A small nonpolar patch ringed by charged side chains poses a chemical problem: a binder has to cover the patch while satisfying the polar groups around it. The site here, spanning a helix and a neighbouring strand, belonged to an exosome protein from Nitrososphaerota, and the binder was a nanobody. All structures and effects were obtained by computation, not by experiment.

Target sequence: MTLSTSIHIVAHATEDVPKILQKINDVFSIPKEKILVSSAEGHWGNEISLIKADCGHKESKVLLERIISNLKIGEKKFLLQSISNSFDEKDNFYIRLNKQSMCKGAISLSEHDSIRIRFKAIKEFNQNNKFRDHVMSLFTKK

Starting nanobody: EVQLVESGGGLVQAGGSLRLSCVASGIIVSKRMLAWYRQPPGNERDWVATIFRSKTYYADSVKGRFTVSRDNAKNTLYLQMNSLEPEDTATYYCWDNNRPIWGQGTLVTVSS

Folding the sequences together gives this model.
Amino acid sequence: MTLSTSIHIVAHATEDVPKILQKINDVFSIPKEKILVSSAEGHWGNEISLIKADCGHKESKVLLERIISNLKIGEKKFLLQSISNSFDEKDNFYIRLNKQSMCKGAISLSEHDSIRIRFKAIKEFNQNNKFRDHVMSLFTKK
Amino acid sequence: EVQLVESGGGLVQAGGSLRLSCVASGIIVSKRMLAWYRQPPGNERDWVATIFRSKTYYADSVKGRFTVSRDNAKNTLYLQMNSLEPEDTATYYCWDNNRPIWGQGTLVTVSS
């Protein structure tokens, strides 16, 4: 199974973007030079930074396993109860992490001001819901 | 088209100083998150310093010895390197996280 990852973060003008990049490196093992940073104007005319990173197969597999294994038991149960909401119609797996927790070195869920992560399996290898089953198996690991 | 051209490298004795320059075209340096990286011979590229808005950031190995700055009128990023050590020997690259394309870099060799 070949897996890829995309990570999106929106940072407001008052946030320390270079430190966010350092924490992405520390927590997700993504080198700072592979993280794209662009400027944009937010909905209300405020300055924002758009932070984007992509991972290849090896990094994506490690990242997916690390994220799920570091969620607390209650967070895992929450995701499992509504797991179909975490997959789109192409069976991409989405998870939203707490940006502030990540900046403190921790992995936790959040719906607001979050790190948006998409895991995509190559369509040729995602037959008979194999990726969905794989993701589900990670939730039952100890 | 965005170009970042490094210069100012050379051979220097331990304890000496060098100033590296990175002349930019196609961007405005004051509006970008810009960085210096270095690649020691036979090793991976390492982050050295970053300048973003009004703040500067340094790797622990260079704090107090290196200073990143920019000259907006010349559209140029600088790295002032003081108290150089043999371990600072590397090819130095400037970097724009918005357009992550590596240039040729500039070689710094620090002899003991």

Residues are numbered sequentially along each chain, without an antibody scheme. Every mutation was in the binder, and the starting design served as the first running best.

The first variant combined R53G, N97S and P100I. Arg53, in CDR2, had formed a salt bridge with target Glu47 and a hydrogen bond to the Ala13 backbone. In CDR3, Asn97 had bonded to the backbone of target Lys32, Ile35 and Val37, and Pro100 had touched Leu36. Swapped into the running best, the trio impaired predicted binding and was dropped. No reliable pose emerged, perhaps because glycine and serine were too short to preserve the side-chain bonds.

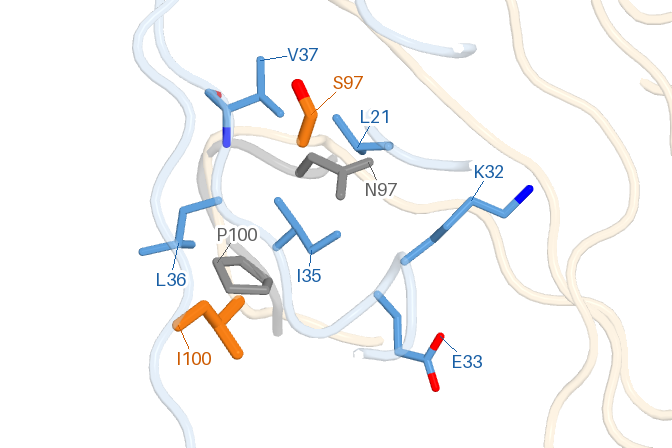
N97S and P100I near target Ile35, Leu36 and Val37, overlaid on the earlier pose, with old side chains gray, new ones orange and target residues blue. These views use one predicted model apiece and draw its polar contacts as dashes; the text follows the consensus of the predictions, so the two can differ.

Next came M33V in CDR1, with T50W and Y57V in CDR2. All three old residues had touched target Pro18; Met33 also met Leu21, and Tyr57 hydrogen-bonded to Asp16. In this binder, the mutations boosted computed binding, giving a new running best. Trp50 spread over target Pro18, Leu21, Gln22 and Lys32, Val33 met Val37, and Val57 met Pro18 and Gln22. Binder Lys55 also settled against Asp16 and Pro18. Broader coverage of the helix probably outweighed the lost hydrogen bond.

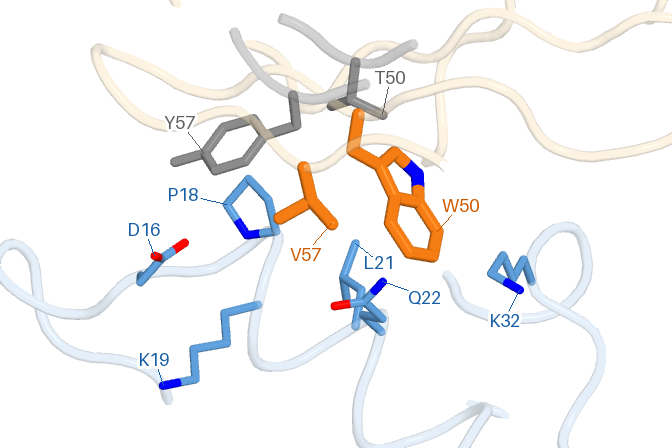
Y57V and T50W beside target Asp16, Pro18, Leu21, Gln22 and Lys32.

T56E, W95R and P100W altered Thr56, which grazed target Pro18, Trp95, which lay against Glu33, and Pro100, next to Leu36. Judged against the running best, this variant's modelled hold was far looser. Its placement was uncertain. Arginine might have paired with Glu33, but any such benefit apparently failed to offset the other changes in shape and charge.

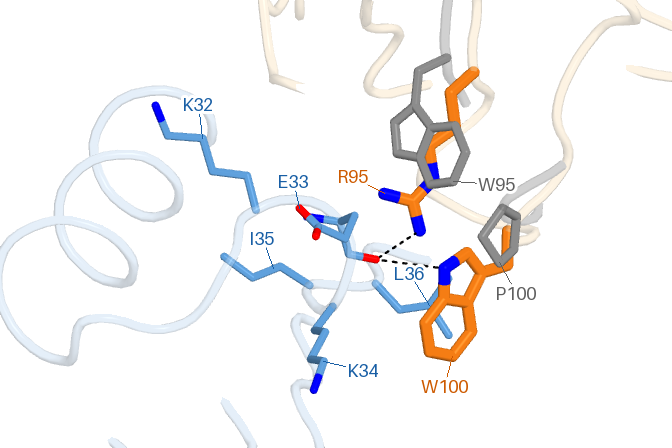
P100W and W95R near target Glu33, Ile35 and Leu36.

N97L and N98W replaced the asparagines along the target strand, where Asn97 bonded to the Ile35 and Val37 backbone and Asn98 touched Val37 and Ser38. The pair amounted to a large loss for predicted binding. No dependable pose remained. Leucine's side chain cannot hydrogen-bond, and tryptophan may have been too bulky.

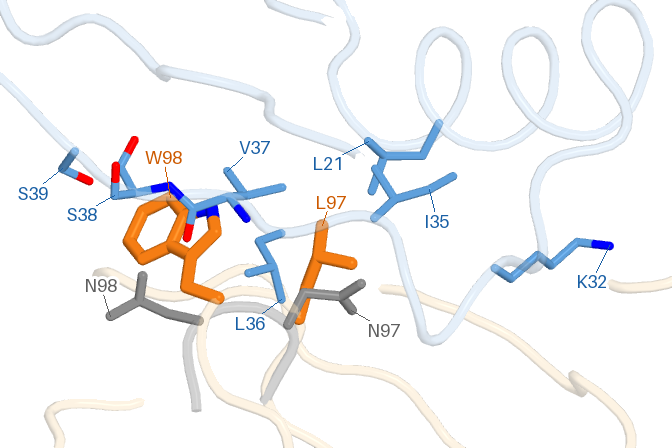
N97L and N98W near target Ile35, Val37 and Ser38, superimposed on the earlier pose.

N97Q alone lengthened the residue bonded to target Ile35 and Val37 by one methylene. Introduced into the running best, it boosted expected binding and was kept. Gln97 retained both bonds and regained one to the target Lys32 backbone, suggesting that the amide benefited from extra reach.

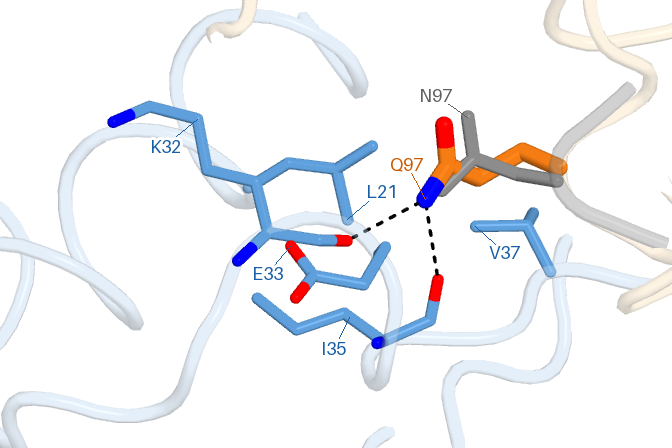
N97Q beside target Lys32, Ile35 and Val37.

F52R and R53K changed Phe52, which rested on target Val17 and Pro18, and Arg53, the partner of Ala13 and Glu47. In this binder, they sharply reduced predicted binding. The complex could not be modelled with confidence. Arginine plausibly suited the nonpolar patch poorly, while lysine kept the charge at 53 without arginine's spread of hydrogen-bond donors.

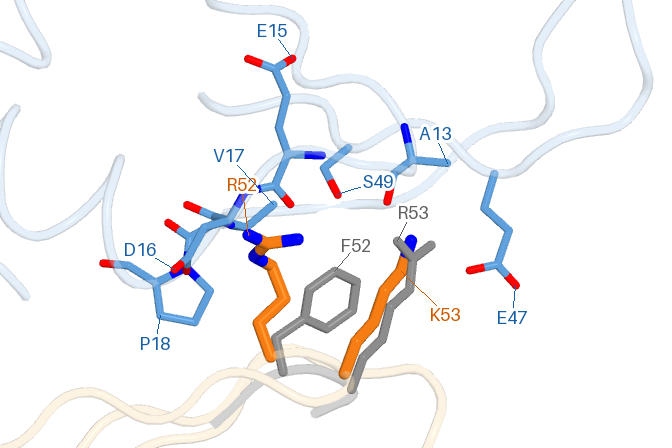
F52R and R53K near target Ala13, Val17, Pro18 and Glu47, laid over the earlier pose.

V33A, I51K and R53S affected Val33 against target Val37, Ile51 at the fringe of Pro18, and Arg53 with its bonds to Ala13 and Glu47. Relative to the running best, the computed hold was much looser. No trustworthy pose was found. Losing the salt bridge was one possible cause, and putting a charge at the usually inward-facing position 51 was another.

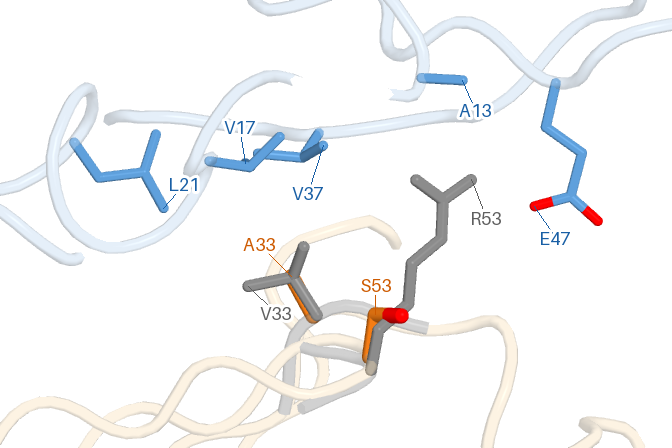
R53S and V33A near target Ala13, Val37 and Glu47, overlaid on the earlier pose.

K55Y exchanged the lysine lying against target Asp16 and Pro18 for an aromatic residue. It was a major loss for modelled binding. The pose became uncertain, so contacts could not show whether the missing charge or some feature of tyrosine was responsible.

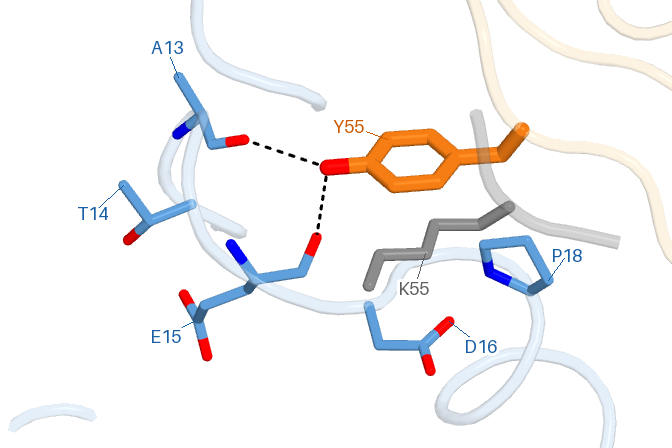
K55Y near target Thr14, Asp16 and Pro18.

N98K put a long, charged side chain where Asn98 had touched target Val37 and Ser38. Swapped into the running best, it severely impaired predicted binding. No convincing pose survived, which hinted that this spot on the strand favored a compact, neutral residue.

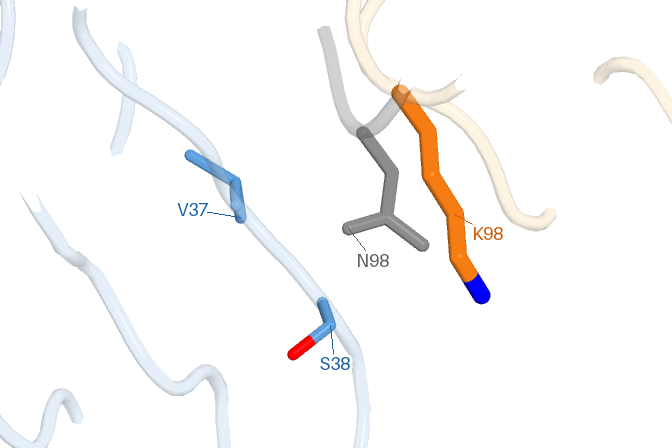
N98K beside target Val37 and Ser38.

W50T restored the original threonine in place of the tryptophan spanning target Pro18, Leu21, Gln22 and Lys32. In this binder, it reduced computed binding, so Trp50 stayed. Thr50 reached only Pro18, and a new contact between binder Gln97 and Leu21 did not compensate. This reversion isolated the value of the tryptophan, which likely came from its broad ring.

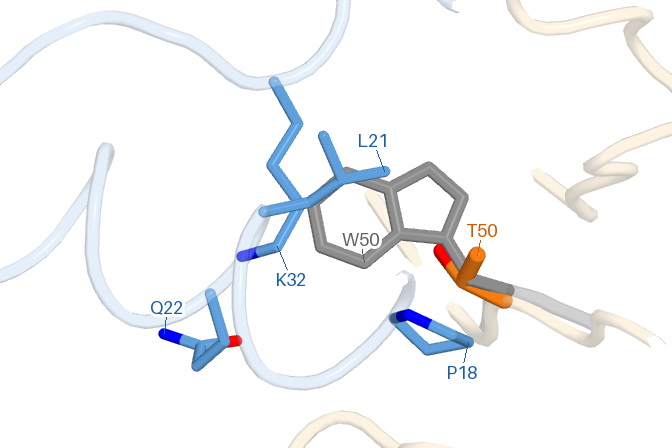
W50T beside target Pro18, Leu21, Gln22 and Lys32.

V57L enlarged the residue touching target Pro18 and Gln22. Compared with the running best, the variant's predicted hold was firmer, and it took over. Leu57 had the same partners, while binder Trp102 recovered a contact with Glu33 that it had made at the start. Leucine may have fitted the helix more snugly, though the contacts alone did not establish that.

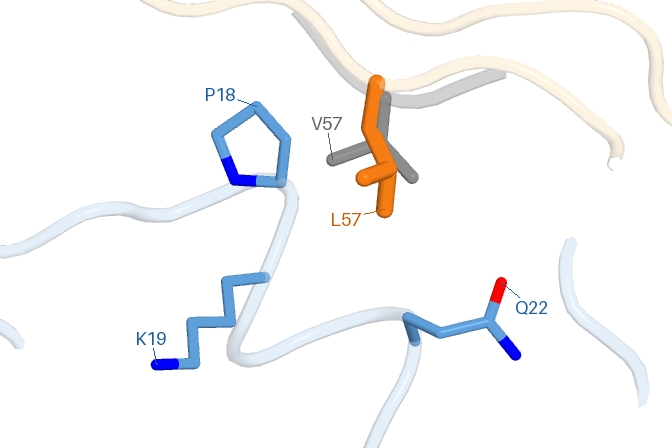
V57L beside target Pro18, Lys19 and Gln22.

R53K returned with N98D, altering the partner of target Ala13 and Glu47 and the residue against Val37 and Ser38. Together they were a heavy loss for expected binding. The binder had no reliable placement. Both swaps were chemically modest, so arginine's geometry, asparagine's neutrality, or both may have mattered.

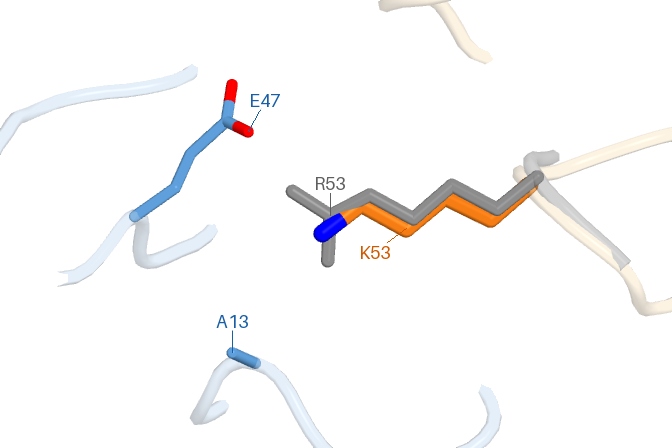
R53K near target Ala13 and Glu47, superimposed on the earlier pose.

V33L and F52N changed Val33, against target Val37, and Phe52, over Val17 and Pro18. Placed in the running best, they greatly impaired modelled binding. Leu33 added contacts with Val17 and Leu21, but Asn52 only skimmed Val17 and Pro18, and binder Arg53 lost its bond to Ala13. Uncovering the patch seemed the likelier cause, although neither mutation was tested alone.

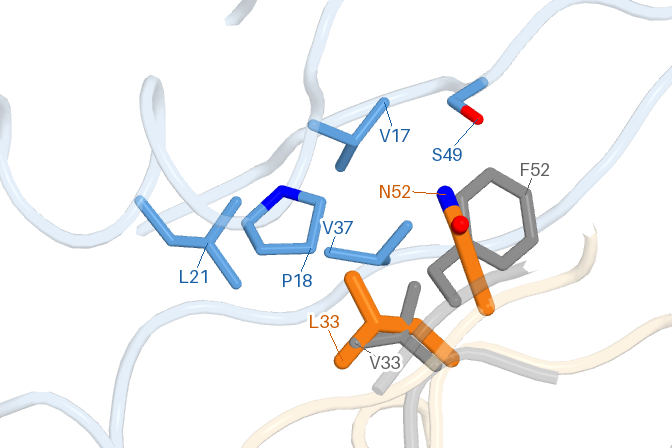
V33L and F52N near target Val17, Pro18, Leu21 and Val37.

R32H in CDR1 and P100Q in CDR3 replaced binder residues that had no steady target contact at this stage. In this binder, they boosted predicted binding, and both were carried forward. His32 made no steady contact either, but Gln100 hydrogen-bonded to the backbone of target Glu33 and Ile35 and touched Leu36. Those bonds probably outweighed the loss of Gln97's backbone bond to Val37 and Asn98's contact with Ser38, though a contribution from His32 could not be excluded.

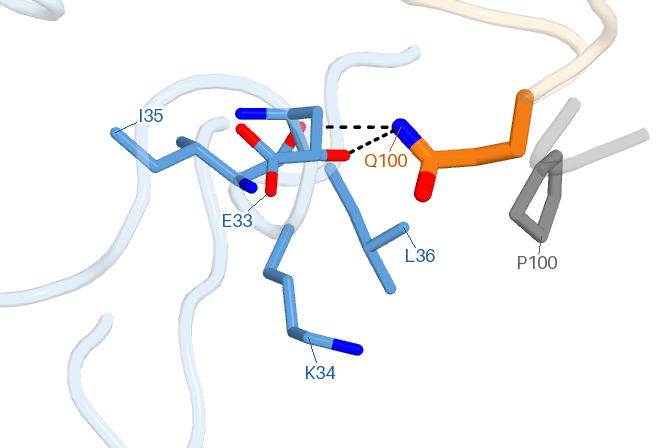
P100Q beside target Glu33, Ile35 and Leu36.

K55F and W95Y replaced Lys55, against target Asp16 and Pro18, and Trp95, against Glu33. Judged against the running best, the computed hold was neither clearly firmer nor looser, and the pair was not kept. Phe55 extended to target Thr14 and Glu15, and Tyr95 bonded to the Glu33 backbone, but binder Gln100 lost its bond to Ile35. Gains and losses may have cancelled. Position 55 evidently could take a ring in this setting, leaving the K55Y result unexplained.

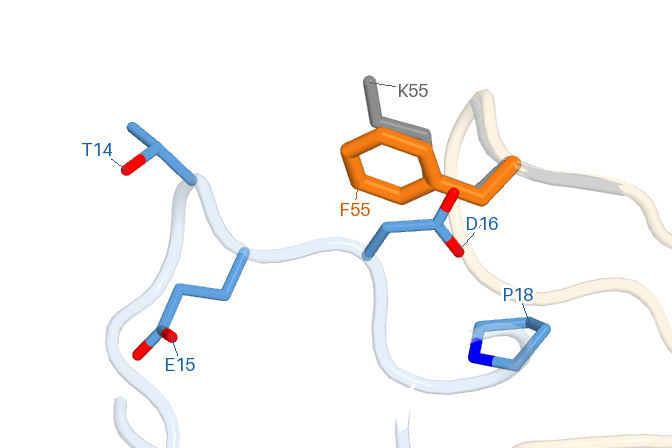
K55F beside target Thr14, Glu15, Asp16 and Pro18.

F52M, L57F and Q97N changed Phe52 on target Val17 and Pro18, Leu57 on Pro18 and Gln22, and Gln97, which touched Leu21 and bonded to the Lys32 and Ile35 backbone. The combination was a large loss for predicted binding. No credible pose resulted. Shortening residue 97 undid an earlier gain, and reshaping both residues over Pro18 may have added to the damage.

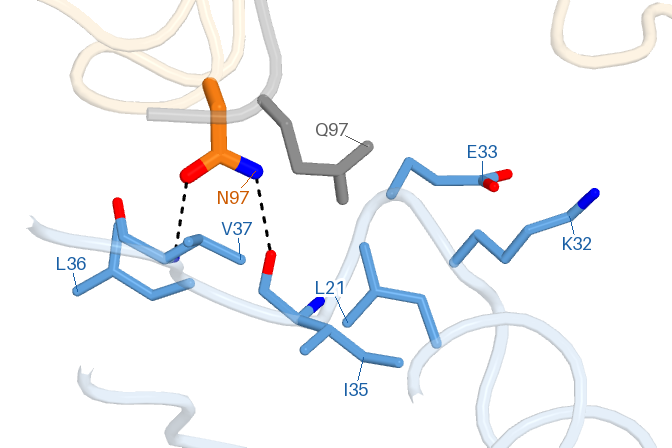
Q97N near target Leu21, Lys32, Ile35 and Val37.

The best design overall carried R32H, M33V, T50W, Y57L, N97Q and P100Q. It was predicted to bind far better than the start, with a confidently modelled interface.

Final nanobody: EVQLVESGGGLVQAGGSLRLSCVASGIIVSKHVLAWYRQPPGNERDWVAWIFRSKTLYADSVKGRFTVSRDNAKNTLYLQMNSLEPEDTATYYCWDQNRQIWGQGTLVTVSS

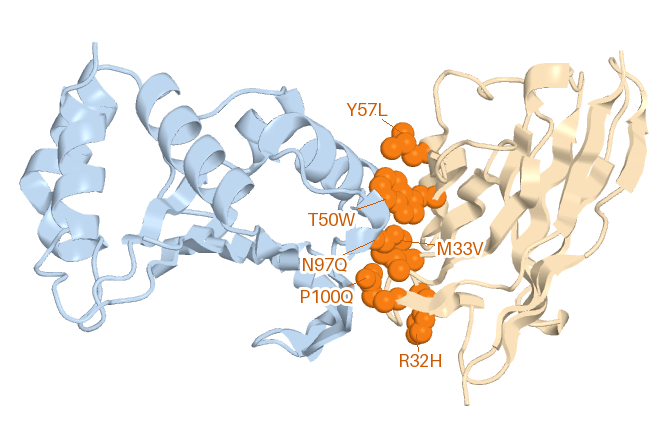
The final complex, with the target pale blue, the binder pale orange and side chains differing from the start as orange spheres.

For this target, the predictions favored nonpolar cover over the helix around Val17, Pro18 and Leu21, with a broad tryptophan at binder position 50, phenylalanine at 52 and leucine at 57. Along the target backbone from Lys32 to Val37, they favored neutral amides in CDR3: glutamine at 97 and 100, and compact asparagine at 98. Binder Tyr37 and Trp95 flanked target Glu33, while Arg53 tied Ala13 and Glu47 into the interface.

The predictions argued against shrinking Trp50 or introducing lysine at 98 or tyrosine at 55. Every variant that replaced Phe52 or Arg53 also fared worse, even with lysine at 53, though always alongside other mutations.